The target is a DUF3606 domain-containing protein from Mesorhizobium, and the sequence used here may be a single domain of it. Its binding site is a mostly helical surface of hydrophobic, polar and charged side chains. The binder is a 121-residue nanobody.

Target sequence: MRPAVGSHGRDIRKMTDEQEKPPAATDDVVRRLVNKTGITEAQARELVAFLGRNNWTSLLREARILNPKP

Starting nanobody: EVQLVESGGGLVQPGGSLRLSCAASGFLSAPYSLIGWVRRAPGKGEELVAYFSVNTGGTDYADSVKGRFTISADISKNTAYLQMNSLRVEDTAVYYCAKYENRNGITSTHWGQGTLVTVSS

Folding the sequences together gives this model.
Amino acid sequence: MRPAVGSHGRDIRKMTDEQEKPPAATDDVVRRLVNKTGITEAQARELVAFLGRNNWTSLLREARILNPKP
Amino acid sequence: EVQLVESGGGLVQPGGSLRLSCAASGFLSAPYSLIGWVRRAPGKGEELVAYFSVNTGGTDYADSVKGRFTISADISKNTAYLQMNSLRVEDTAVYYCAKYENRNGITSTHWGQGTLVTVSS
Repeated sequence: MRPAVGSHGRDIRKMTDEQEKPPAATDDVVRRLVNKTGITEAQARELVAFLGRNNWTSLLREARILNPKP
Repeated sequence: EVQLVESGGGLVQPGGSLRLSCAASGFLSAPYSLIGWVRRAPGKGEELVAYFSVNTGGTDYADSVKGRFTISADISKNTAYLQMNSLRVEDTAVYYCAKYENRNGITSTHWGQGTLVTVSS
């Protein structure tokens, strides 16, 4: 469930689970980066915002520099 | 307070060159940081143009600008540069300097105000 991740969660924010214009592709990339490298979700989210969600090679390289031993 | 100020934008003909500067004040010596240029063309989303890794000195570029643009930094002046050669009409955009930092486990990204580059056909 993702009430605290990204911008949704249960009320309207008013819209939750899967919702409408969800940032699902960005959230997926963030989750992959965290799982692969062990950086925090906050670190990953900002790195994705900076480098772009489609630049996996650079995301992975920089995340490993940020956390050199997961 | 960290501030990033871009300069060097303007109107240029196709095939021309410009050099953008990004002057930083405040803290630049974070244990981990990236400096980069992101552009937004009219009616389009943001595109990372290039970034420079302060930790490794490594660089990377969008495929659309490889071979034409070069990112560099002068640490003593706290300034990053983007040399843009062989400019094309599709390079027309507002160019933003950005700095991503991690300090004591806390991340932040700082953005400049943007500088307009117009390549007239």

The nanobody meets two helical stretches of the target, one around Q43, E46 and F50, the other around S58, E62 and L66. Numbering runs sequentially along each chain rather than following an antibody scheme. All structures and binding effects here are computed, not measured. Each variant is compared with the parent sequence, the best design up to that point.

## Y32H

Can histidine stand in for the binder's Y32 in CDR1?

Result: Y32H comes out about level in the prediction and is not kept. Both rings hydrogen-bond to target E62 and rest against I65 and L66, although binder Y100 loses its hydrogen bond to the target's Q43 backbone.

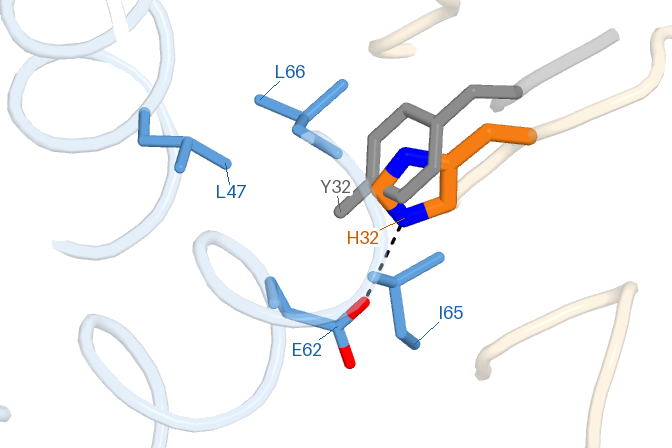
Y32H, with the old side chain gray, the new one orange, and target L47, E62, I65 and L66 blue. Throughout, dashed lines are the polar contacts of just the one model drawn; the text counts only contacts that most of the models share.

## Y100K

What happens when lysine replaces Y100 in CDR3?

Result: Y100K is predicted to weaken binding. Tyrosine lies against target E46, L47 and F50 while bonding to the Q43 backbone. The variant has no reliable pose, perhaps because a flexible, charged chain cannot replace that broad ring.

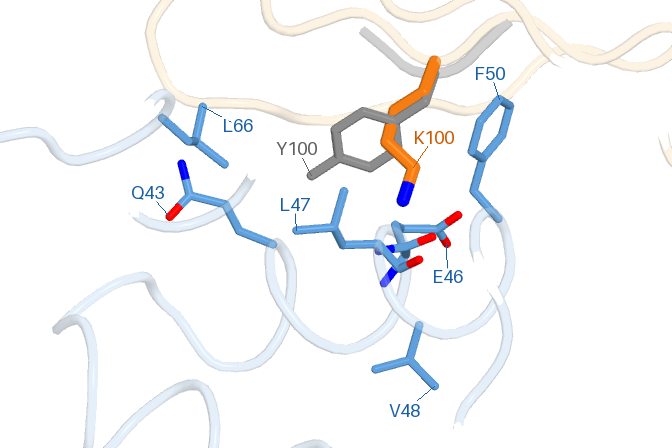
Y100K laid onto the parent's pose, with target Q43, E46, L47, V48, F50 and L66.

## A98Y

How does tyrosine fare in place of CDR3's A98?

Result: A98Y comes out behind in the prediction. Alanine's methyl group touches target F50, and with tyrosine the binder cannot be placed confidently. There may be too little room for a ring.

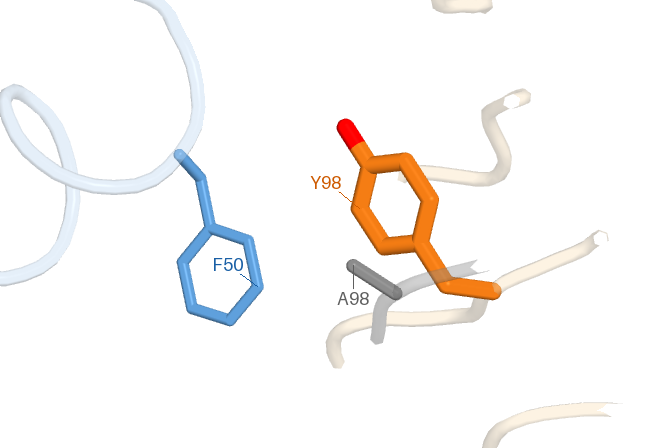
A98Y beside target F50.

## Y51W

Does tryptophan suit position 51 in CDR2?

Result: Y51W is predicted to destabilize the complex. Binder Y51 contacts target L51, S58 and E62 and hydrogen-bonds to R61 and E62. Tryptophan is bulkier and lacks the hydroxyl, which may explain why its pose is uncertain.

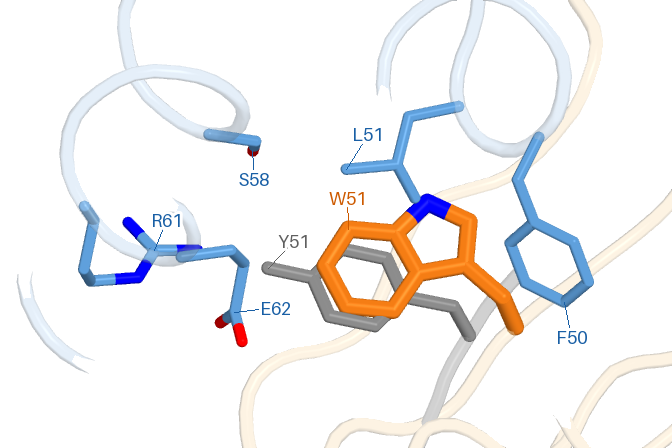
Y51W with target F50, L51, S58, R61 and E62.

## T109L

What does leucine do in place of CDR3's T109?

Result: T109L is predicted to strengthen binding greatly, and this variant becomes the parent sequence. Threonine offers only a hydrogen bond to target E46. Leucine bonds to E46 through its backbone and nestles against E46, A49 and F50, so covering this largely hydrophobic patch probably drives the gain.

Nearby, binder V38 and Y51 now reach target F50 and binder T107 reaches target A42, while binder L34 loses touch with target L51.

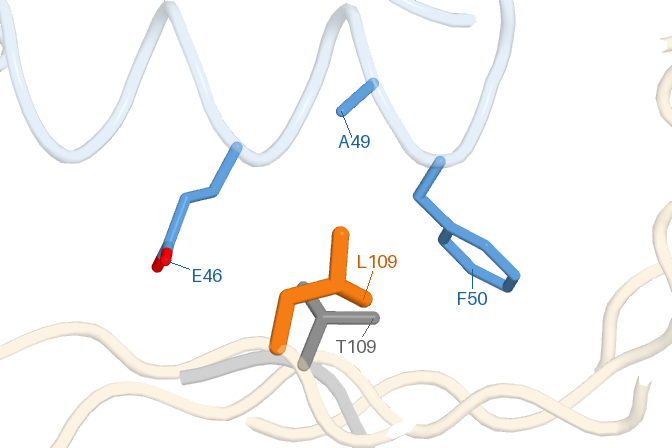
T109L with target E46, A49 and F50.

## Y51Q

Can glutamine do the job of the binder's Y51?

Result: Y51Q comes out far behind in the prediction. Glutamine can form hydrogen bonds, but lacks the ring that now meets target F50, L51, S58 and E62. No dependable pose emerges, suggesting that polarity alone is insufficient.

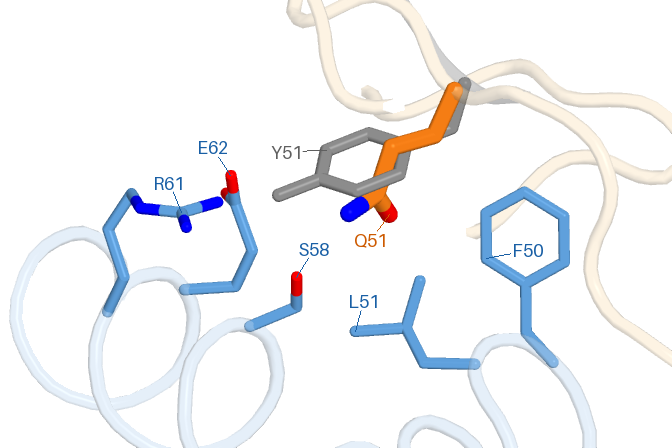
Y51Q laid onto the parent's pose, with target F50, L51, S58, R61 and E62.

## L109S

What if the binder's L109 becomes serine?

Result: L109S is predicted to weaken binding sharply. Serine hydrogen-bonds to target E46, as threonine does, but gives up leucine's packing. Binder V38 and Y51 also lose target F50, which supports the idea that this spot needs nonpolar bulk.

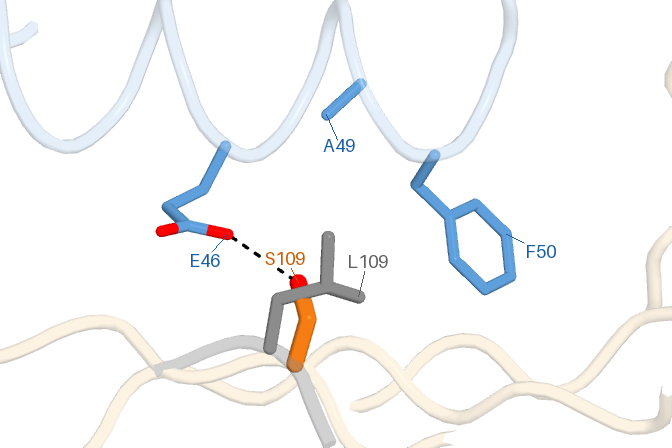
L109S with target E46, A49 and F50.

## Y32F

Does the hydroxyl on the binder's Y32 matter?

Result: Y32F leaves predicted binding about the same, and tyrosine stays. Phenylalanine loses the hydrogen bonds to target E62 but still leans on E62, I65 and L66. The ring appears to matter more than the hydroxyl.

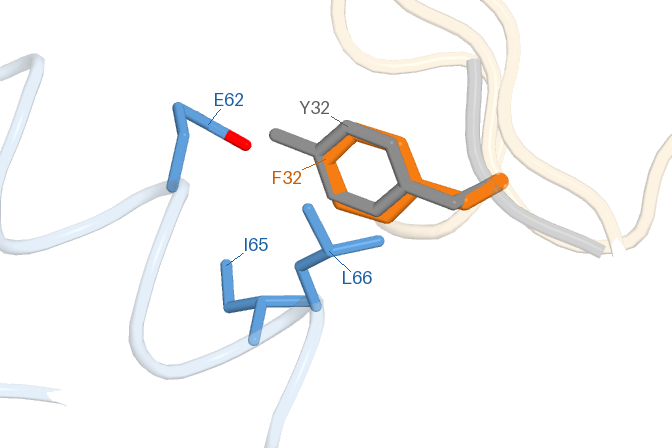
Y32F with target E62, I65 and L66, the parent laid onto the new pose.

## N102V

How does valine compare with N102 in CDR3?

Result: N102V comes out ahead in the prediction and joins T109L in the parent sequence. Asparagine hydrogen-bonds to target Q43 and touches L66, whereas valine sits against both.

Binder G105 gains a backbone hydrogen bond to target Q43, and binder T56 meets target I65. In exchange, binder T107 and S108 lose bonds to target E46, and binder Y100 leaves target L66. The compact, branched side chain may help the loop settle more favorably overall.

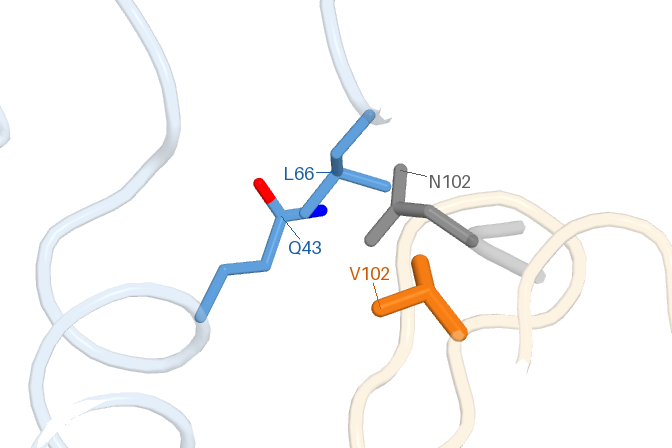
N102V with target Q43 and L66.

## Y32V

Can valine take over from the ring at binder position 32?

Result: Y32V is predicted to destabilize the complex. Tyrosine reaches target E62, I65 and L66, while valine, apparently too short, makes no lasting contact. Other contacts rearrange, including a new bond from binder S53 to target E62, without making up the loss.

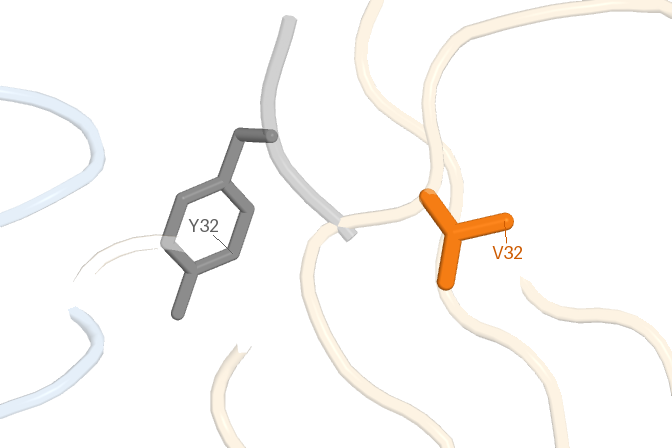
Y32V with the parent laid onto the new pose and no target residue near enough to draw.

## Y100K in the current parent

How does lysine at binder position 100 fare alongside L109 and V102?

Result: Here Y100K comes out far behind in the prediction. The pose is again unreliable, plausibly because the mutation removes both the ring against target E46, L47 and F50 and tyrosine's bond to the Q43 backbone.

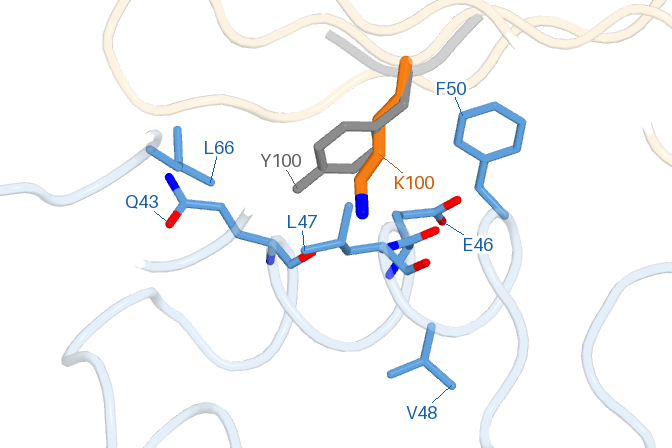
Y100K laid onto the parent's pose, with target Q43, E46, L47, V48, F50 and L66.

## V102H

What does histidine bring to binder position 102?

Result: V102H is predicted to weaken binding greatly. Histidine keeps valine's contacts with target Q43 and L66 and adds a hydrogen bond to Q43, but binder G105 loses its own. That G105 bond is also absent with asparagine, hinting that valine better suits the loop's shape.

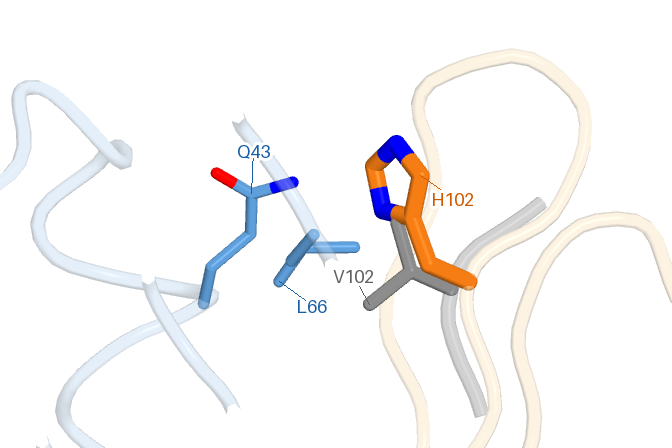
V102H with target Q43 and L66.

## L109D

How does aspartate behave at binder position 109?

Result: L109D is predicted to destabilize the complex severely. Leucine's packing against target E46, A49 and F50 disappears, and a negative charge lands near E46, probably repelling it. Binder V38, V102 and T107 each lose a contact too.

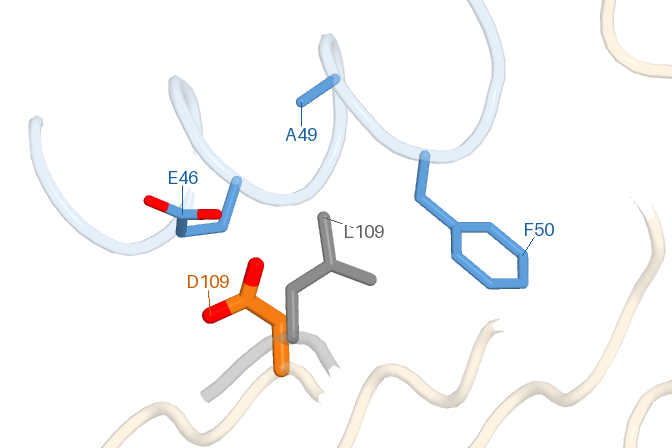
L109D with target E46, A49 and F50.

## Y32W

What does a larger ring do at binder position 32?

Result: In the prediction, Y32W comes out far behind. Tryptophan touches target E62, I65 and L66 without tyrosine's hydrogen bonds, and binder V102 loses target Q43. Phenylalanine lacks those bonds too and holds level, so bulk is the likelier problem.

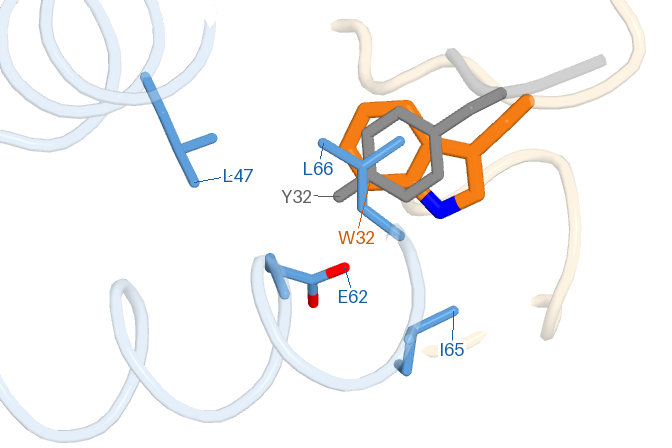
Y32W with target L47, E62, I65 and L66.

## Y100F

Does the hydroxyl on the binder's Y100 matter?

Result: Y100F is predicted to weaken binding sharply. The ring still meets target E46, L47 and F50 and adds L66, but the bond to the Q43 backbone is gone. Binder V102, G105 and T107 also lose contacts, suggesting that the hydroxyl helps anchor CDR3.

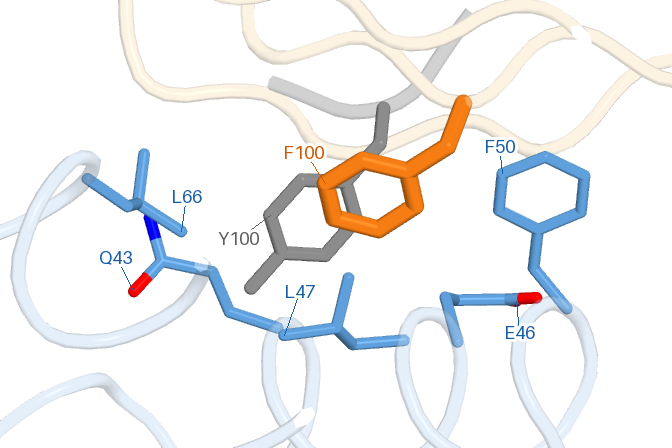
Y100F with target Q43, E46, L47, F50 and L66.

## Y51R

Can arginine replace the binder's Y51?

Result: Y51R is predicted to destabilize the complex greatly. Tyrosine hydrogen-bonds to both target R61 and E62, while the variant yields no trustworthy pose. Arginine could in principle pair with E62, but may repel R61 and pack less well than the ring.

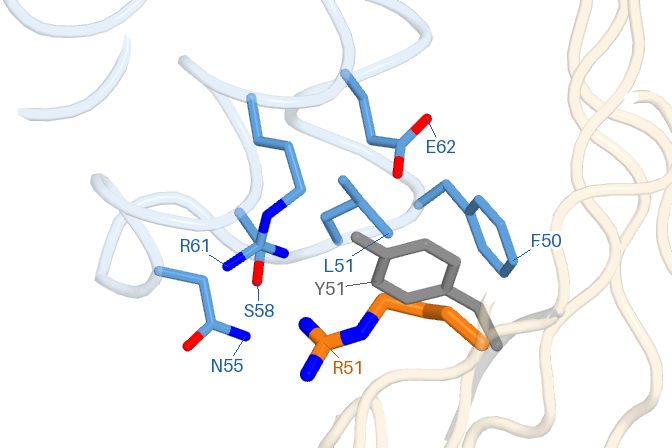
Y51R laid onto the parent's pose, with target F50, L51, N55, S58, R61 and E62.

## T107V

What happens when CDR3's T107 trades its hydroxyl for a methyl group?

Result: T107V is predicted to stabilize the complex and enters the parent sequence. Valine touches the same target residues as threonine, A42, Q43 and E46, so the contacts do not explain the gain.

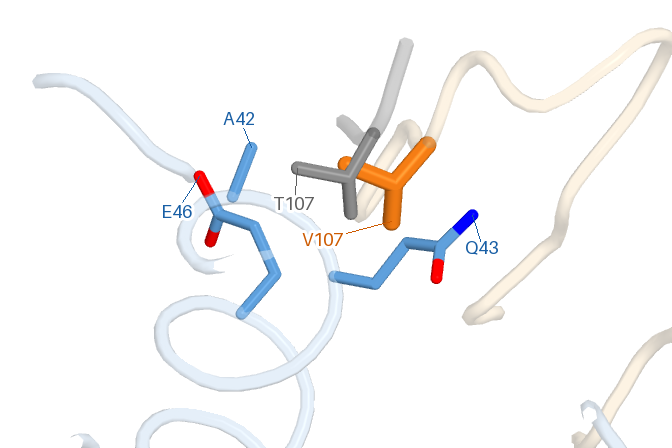
T107V with target A42, Q43 and E46.

## V107N

How does asparagine compare with the binder's V107?

Result: V107N comes out roughly even in the prediction, so valine stays. The pose shifts, and asparagine hydrogen-bonds to target E46 and the backbones of A42 and Q43, while binder L109 gains a backbone bond to target E46. These bonds may offset the loss of valine's packing against E46.

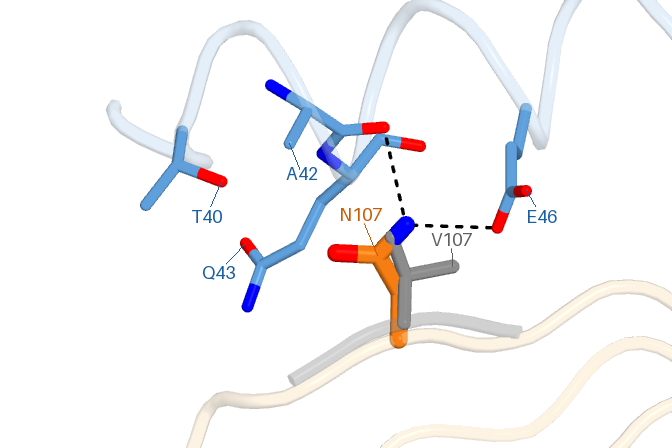
V107N with target T40, A42, Q43 and E46, the parent laid onto the new pose.

## Y100W

Does tryptophan suit binder position 100?

Result: Y100W comes out far behind in the prediction. Tryptophan still lies against target E46, L47 and F50, but bonds to the backbone of E46 instead of Q43. The pose shifts, binder V38 and Y51 lose target F50, and binder V102 loses target Q43. The larger ring seems to fit only at its neighbors' expense.

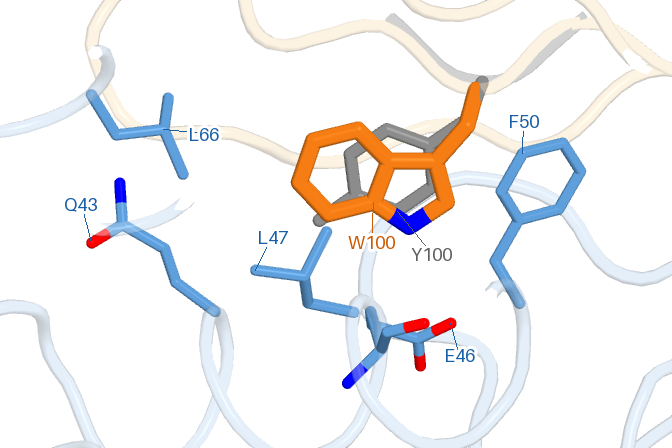
Y100W with target Q43, E46, L47, F50 and L66, the parent laid onto the new pose.

## What this target wants

The best design carries T109L, N102V and T107V. It comes out far ahead of the start in the prediction, with a confidently modelled interface.

Final nanobody: EVQLVESGGGLVQPGGSLRLSCAASGFLSAPYSLIGWVRRAPGKGEELVAYFSVNTGGTDYADSVKGRFTISADISKNTAYLQMNSLRVEDTAVYYCAKYEVRNGIVSLHWGQGTLVTVSS

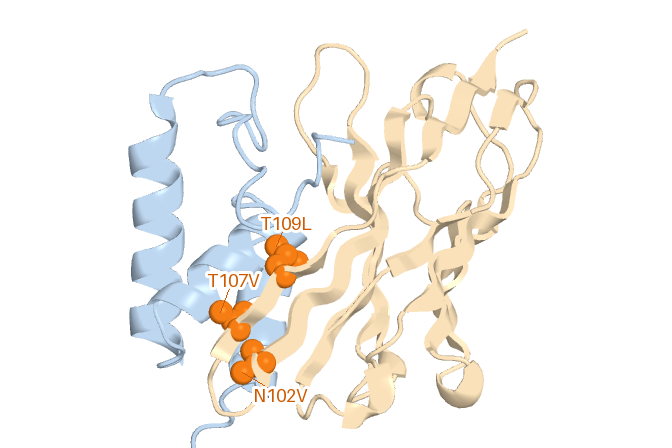
The final complex, with the target pale blue, the binder pale orange and the mutated side chains as orange spheres.

The predictions favor a binder that surrounds target F50 with nonpolar surface. Leucine at binder position 109 serves this far better than threonine, serine or aspartate, whose charge sits beside target E46. At binder position 98, alanine is preferred to bulky tyrosine.

Binder Y51 and Y100 appear to carry the interface by combining ring packing with hydrogen bonds, the first to target R61 and E62 and the second to the target's Q43 backbone. Every replacement tried for either is predicted to weaken binding. Binder D60 also forms a salt bridge with target R61, though no variant tests it.

Elsewhere on the binder, the predictions favor a single ring at 32, whether tyrosine, phenylalanine or histidine, over valine or tryptophan. They favor compact valine at 102 over asparagine and especially histidine, and accept either valine or asparagine at 107. Overall, they argue against oversized rings, charged replacements at 51, 100 and 109, and giving up packing around target F50.